# Minibinder variants against protein adenylyltransferase

Target, protein adenylyltransferase (possibly a single domain): MDAISTLKEHEKLIRQKFGVKRIGIFGSFARGEEREDSDLDVLVEFEEGQKTFDNYMDLKFYLEDLFGRDVDLVTEKALKRQLKDIIMKEVVYA

Starting binder: RRRKVDAKDAIRFLKQNPDEPVANLKEIIHQVIEQVDDEEELKIVVEYILETYGDSKEWIKALRKVLGEMNPSLFAFFERLL

The predicted pose of the binder on its target:
């Protein structure tokens, strides 16, 4: 399964259903280093006013069903300043 | 079919919202308490809020109001600790 290709196929629905502005993959899946038990690291930016607990959890569950594994869903504002540059160079956006 | 939201999910979301506007606090707390419907898991979340935001009058006021409305027995339990 190519995680970014799958994410791109669902991007329009994700934007409409969960109020997502942009969404990407980082971490081991972006580097091609994932293991069988690796979580999928997803970076998300919500549209203004759309970062709600309902949207966050619904998106997380949707992605977990889509990819068949646990998803670590991270919002862009939650990135620590020291890690932001590293992750932003690595992230692959849909 | 609904997947069960646990305390780890709720806490992960709360950790990602350190600068949430005061106007949104009640709605955030309401949604968390609504989706974390296992009382043992909810106790963990409420304890996290008290430990992390216990010095914030806005967070504590919102927590008391929403918990008192949605889970009065758990509210009474935690009110003794506040």
């Amino acid at each position: 399964m190519d995680a970014i290709s799958t994410l791109k196929e669902h991007e329009k629905l994700i934007r409409q259903k969960f109020g997502v502005k942009r969404i990407g993959i980082f971490g081991s899946f972006a580097r091609g280093e994932e293991r069988e038990d690796s979580d999928l690291d997803v970076l998300v930016e919500f549209e203004e006013g759309q970062k709600t607990f309902d949207n966050y959890m619904d998106l997380k569950f949707y992605l977990e069903d889509l990819f068949g594994r646990d998803v670590d869903l991270v919002t862009e504002k939650a990135l620590k300043r020291q890690l932001k540059d590293i992750i932003m160079k690595e992230v692959v956006y849909a | 079919r609904r997947r069960k939201v646990d305390a780890k999910d709720a806490i992960r979301f709360l950790k990602q919202n350190p600068d949430e506007p005061v106007a949104n606090l009640k709605e955030i707390i309401h949604q968390v308490i609504e989706q974390v419907d296992d009382e043992e898991e909810l106790k963990i979340v409420v304890e996290y809020i008290l430990e992390t935001y216990g010095d914030s009058k806005e967070w504590i006021k919102a927590l008391r109001k929403v918990l008192g409305e949605m889970n009065p027995s758990l509210f009474a339990f935690f009110e003794r600790l506040l």

All structures and binding outcomes here were predicted by computer rather than measured.

Variant 1. The starting binder, the first reference, had Arg3 edited to Leu and Gln31 to Tyr. Arg3 had contacted target Phe61 and formed salt bridges with Glu64 and Asp65; Gln31 had touched target Thr52 and hydrogen-bonded to the Phe53 backbone. The pair was a large loss for predicted binding. No reliable complex emerged, leaving the cause open.

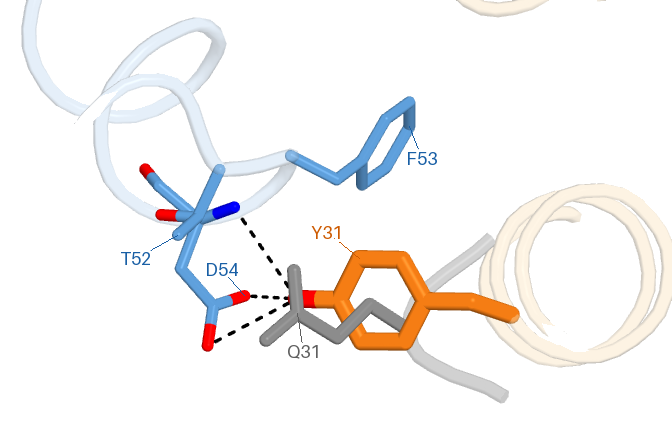
Gln31 to Tyr near target Thr52, Phe53 and Asp54, with the old side chain gray, the new one orange and target residues blue. Only one of the repeated predictions is pictured each time, with dashes for its possible hydrogen bonds; the description keeps to bonds found in a majority of the models.

Variant 2. Binder Val5 went to Asn and Ala10 to Thr. Val5 had rested on target Phe53, Met57 and Phe61, while Ala10 grazed Phe53. These edits sharply lowered predicted affinity. The pose was uncertain, but a polar amide probably suited that hydrophobic patch poorly.

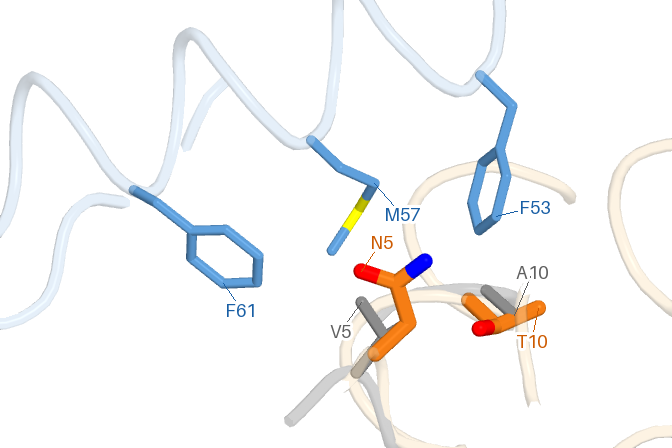
Val5 to Asn and Ala10 to Thr near target Phe53, Met57 and Phe61.

Variant 3. Arg3 to Leu was paired with Arg12 to Lys, at a binder position salt-bridged to target Asp72. The predicted outcome was essentially no change, and the reference stayed. Lys12 preserved the bridge, while Leu3 kept only the packing on target Phe61. The salt bridges of Arg3 therefore seemed dispensable, making Tyr31 the likelier problem in variant 1.

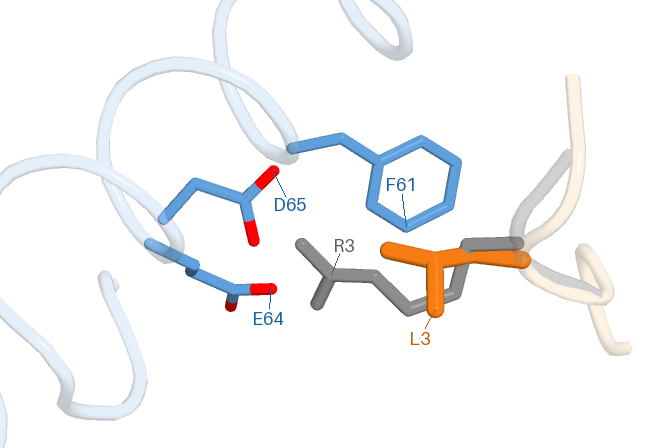
Arg3 to Leu near target Phe61, Glu64 and Asp65.

Variant 4. Binder Arg12, the partner of target Asp72, went to Ile, and Gln35 to Phe. Gln35 had lain against target Phe53 and hydrogen-bonded to Asp54. The model suggested that these edits hindered recognition. It gave no dependable pose, though neither new side chain could have hydrogen-bonded to an aspartate.

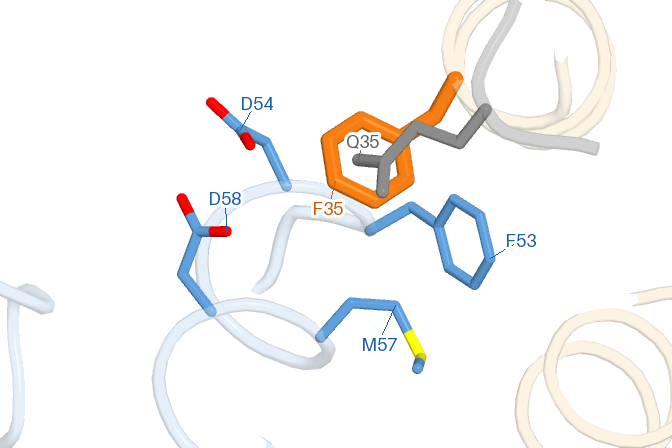
Gln35 to Phe near target Phe53, Asp54, Met57 and Asp58.

Variant 5. Binder Gln35, beside target Phe53 and Asp54, went to Arg, and Ser73, which had no lasting target contact, to Glu. This was a gain for predicted binding and became the reference. Arg35 still lay on Phe53 and formed salt bridges with target Asp54 and Asp58, while Glu73 made no stable contact. A positive charge by two acids was the plausible explanation, although the edits were not separated.

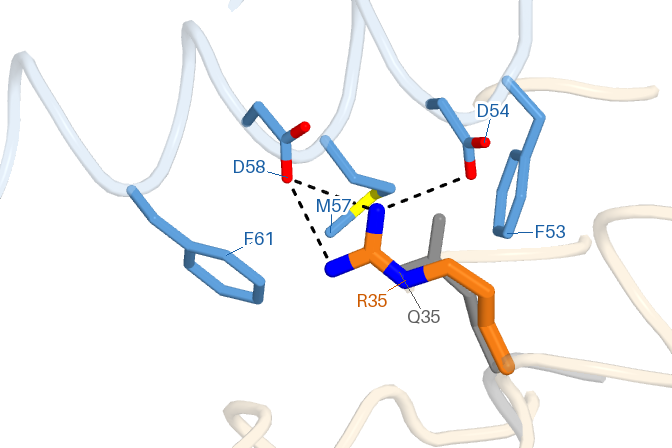
Gln35 to Arg near target Phe53, Asp54 and Asp58.

Variant 6. Binder Arg3, then contacting target Phe61 and Asp65, went to Gln, and Ile28, with no regular target contact, to Thr. The edits raised predicted affinity, and both were carried forward. Gln3 touched only Phe61 and Thr28 gained no partner, so the contacts did not explain the improvement.

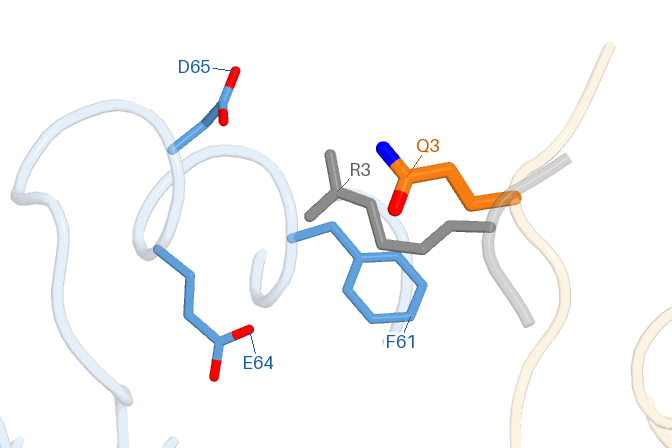
Arg3 to Gln near target Phe61, Glu64 and Asp65.

Variant 7. Binder Val5, on target Phe53, Met57 and Phe61, went to Ile, as did Gln16. Gln16 had touched target Ala78 and hydrogen-bonded to Tyr56, Thr75 and the backbone of Leu73 and Thr75. Predicted binding declined steeply. Ile5 kept the same partners. Ile16 leaned on Tyr56 and Ala78, and its backbone bonded to target Lys51, but the glutamine's hydrogen bonds were gone, which probably caused the decline.

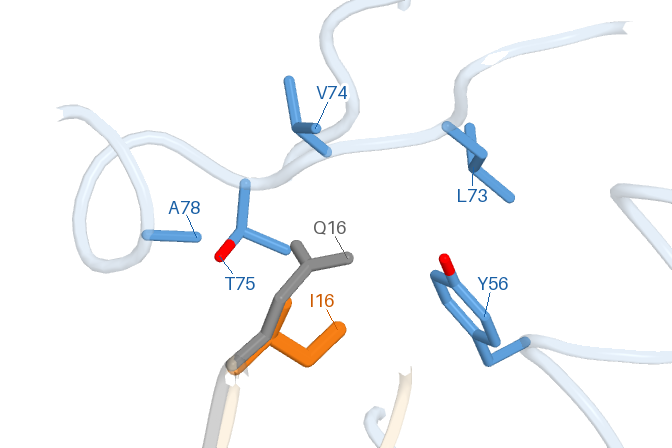
Gln16 to Ile near target Tyr56, Leu73, Thr75 and Ala78.

Variant 8. Binder Glu27, which brushed target Thr52, went to Asn, and Arg35, bridged to target Asp54 and Asp58, to Lys. The model suggested little effect on recognition, and neither edit was kept. Asn27 had no persistent contact. Lys35 held both salt bridges and lay against target Phe53, Asp54 and Met57, so either long, positive side chain appeared to serve.

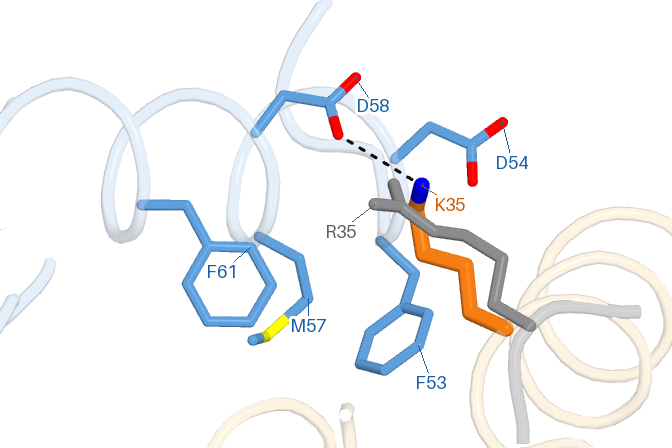
Arg35 to Lys near target Phe53, Asp54, Met57 and Asp58.

Variant 9. Binder Asp9 went to Phe and Gln31 to Lys. In the reference, Asp9 touched target Met57 and formed a salt bridge with Lys60, while Gln31 sat against target Phe53 and Asp54 and hydrogen-bonded to their backbone. The pair was a major loss for predicted binding. Phe9 contacted Met57 and Lys60 without the bridge, and Lys31 traded its backbone bonds for a salt bridge with Asp54. Either missing interaction could have mattered.

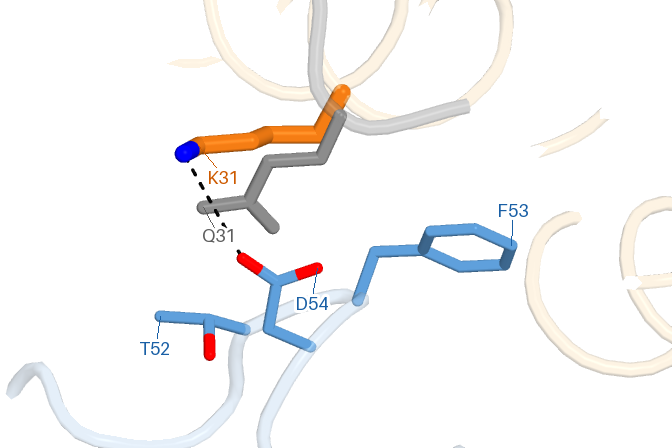
Gln31 to Lys near target Thr52, Phe53 and Asp54.

Variant 10. Binder Phe13, nestled against target Thr52, Phe53 and Tyr56, went to Asn, and Gln16, bonded to target Tyr56, Leu73 and Thr75, to Ala. Predicted affinity fell greatly. No trustworthy pose resulted, perhaps because both aromatic packing and the glutamine's hydrogen bonds had been removed.

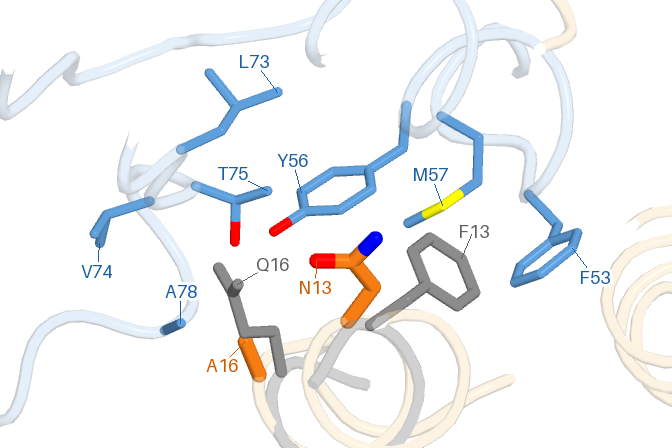
Phe13 to Asn and Gln16 to Ala, overlaid on the reference pose, near target Phe53, Tyr56, Leu73 and Thr75.

Variant 11. The same binder residues, on either side of their shared target partner Tyr56, were edited as Phe13 to Met and Gln16 to Leu. The predicted outcome was a severe decline. Met13 retained target Phe53 and Tyr56 but lost Thr52, and Leu16 made the same contacts as Ile16 had. Hydrophobic packing apparently could not replace the original interactions.

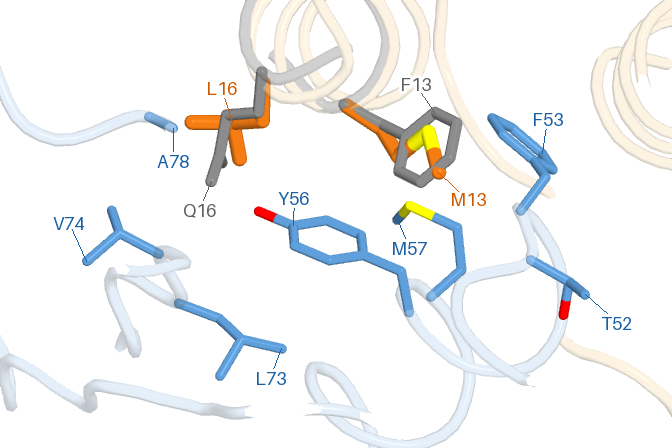
Phe13 to Met and Gln16 to Leu near target Thr52, Phe53, Tyr56 and Ala78.

Variant 12. Phe13 to Gln and Gln16 to Phe exchanged the binder's ring by target Phe53 with its amide by target Thr75. The model suggested that this strongly hindered recognition. It could not place the binder with confidence; each chemistry presumably needed its own site.

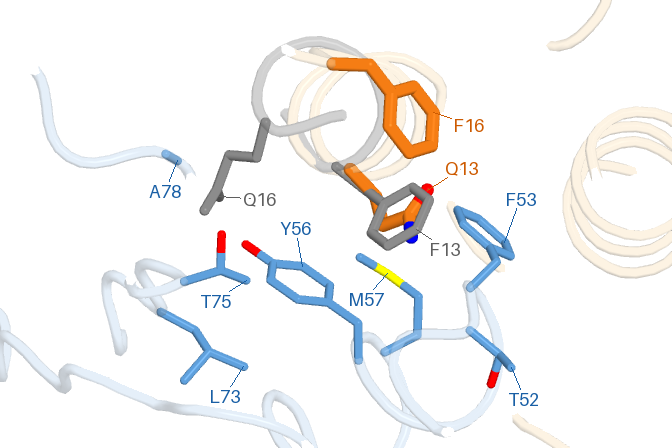
Phe13 to Gln and Gln16 to Phe, overlaid on the reference pose, near target Phe53, Tyr56, Leu73 and Thr75.

Variant 13. Binder Gln3, on target Phe61, went back to Arg, and Asp37, without a consistent target contact, to Glu. The pair was roughly neutral for predicted binding and was not retained. Arg3 regained its salt bridge with target Asp65, while Glu37 found no partner. That bridge again seemed to count for little, hinting that Thr28 had contributed in variant 6.

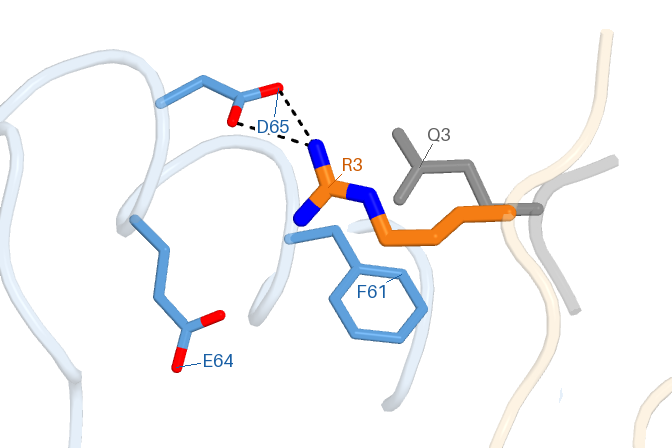
Gln3 to Arg near target Phe61, Glu64 and Asp65.

Variant 14. Binder Ala10, now resting on target Phe53, went to Glu, and Arg35, paired with target Asp54 and Asp58, to His. The edits lowered predicted affinity drastically. The pose was unreliable, but Glu10 may have crowded a charge against the Phe53 ring, and the shorter, mostly neutral His35 was unlikely to bridge both acids.

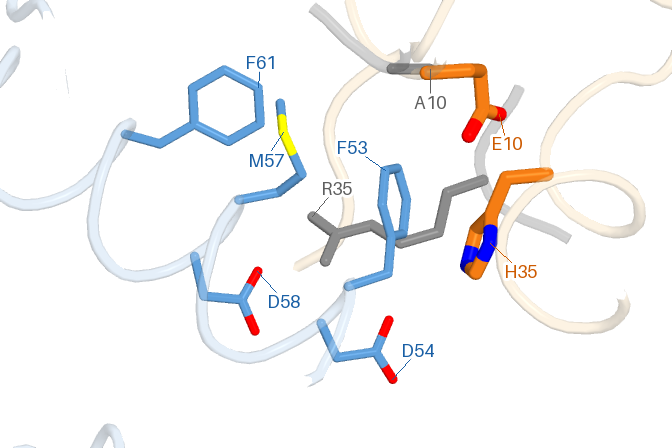
Ala10 to Glu and Arg35 to His near target Phe53, Asp54 and Asp58.

Variant 15. Binder Gln16 went to Tyr and Gln31 to Ile. The former had hydrogen-bonded to target Tyr56, Leu73 and Thr75, the latter to the target backbone at Phe53 and Asp54. Predicted binding declined heavily. Tyr16 kept only target Ala78 and Ile31 only Phe53. Binder Asp9 gained packing on target Lys60, which apparently did not offset the loss of both sets of hydrogen bonds.

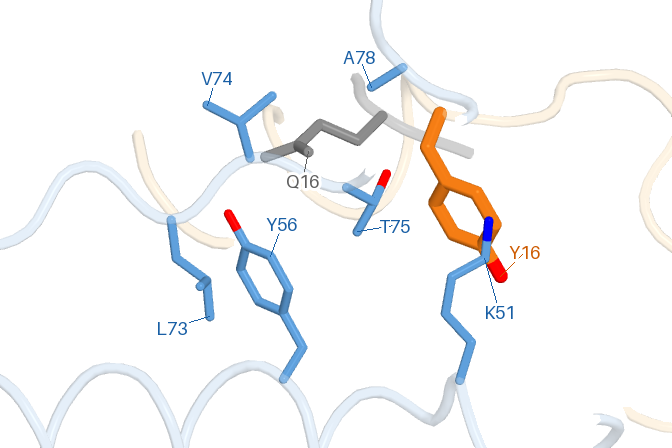
Gln16 to Tyr near target Tyr56, Leu73, Thr75 and Ala78.

Variant 16. Binder Gln3, on target Phe61, went to Arg, and Arg12, by now only skimming target Tyr56 and Asp72, to Tyr. The model suggested enhanced recognition, and this became the reference. Arg3 formed a salt bridge with target Asp65, and Tyr12 hydrogen-bonded to Asp72. Since restoring Arg3 had made little difference in variant 13, Tyr12 was the likelier contributor, perhaps because its rigid ring positioned a hydroxyl by the acid.

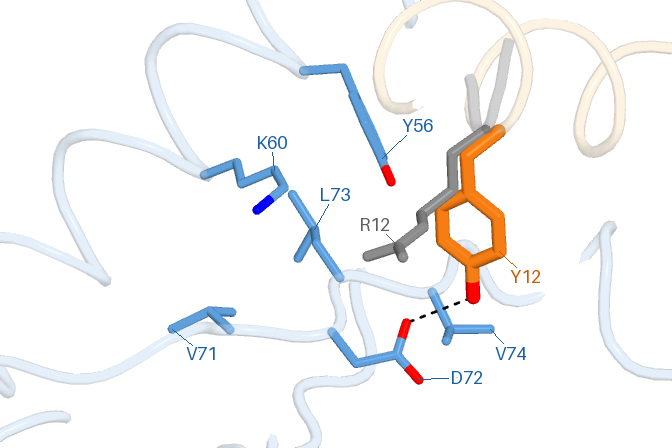
Arg12 to Tyr near target Tyr56, Lys60 and Asp72.

Variant 16 was the best design overall, with a confidently modelled interface and far better predicted binding than the start. It carried Arg12 to Tyr, Ile28 to Thr, Gln35 to Arg and Ser73 to Glu.

Final binder: RRRKVDAKDAIYFLKQNPDEPVANLKETIHQVIERVDDEEELKIVVEYILETYGDSKEWIKALRKVLGEMNPELFAFFERLL

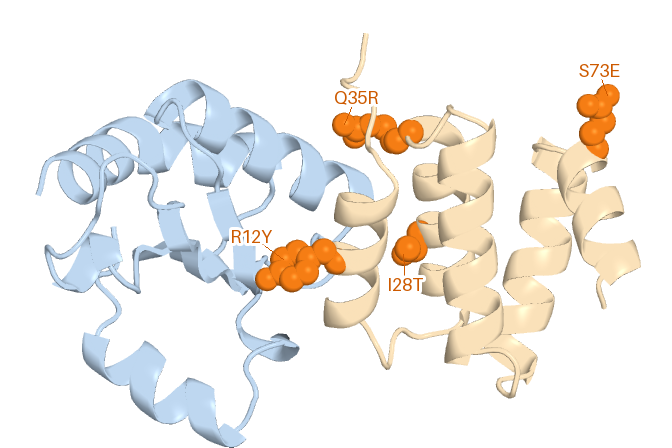
The final complex, with the target pale blue, the binder pale orange and side chains that differ from the start as orange spheres.

The predictions favored nonpolar cover for target Phe53, Tyr56, Met57 and Phe61, supplied by binder Val5, Ala10, Phe13 and Val32. Around this patch they favored hydrogen bonds: binder Gln16 to target Tyr56, Leu73 and Thr75, Gln31 to the target backbone at Phe53 and Asp54, and Tyr12 to target Asp72. Target Asp54 and Asp58 suited Arg or Lys at binder position 35, whereas position 3 tolerated Arg, Gln or Leu against target Phe61. They disfavored replacing Phe13, Gln16 or Gln31, adding polarity at 5 or 10, and placing Phe or His at 35, although all of these were tried only in pairs, so individual effects remained inferences.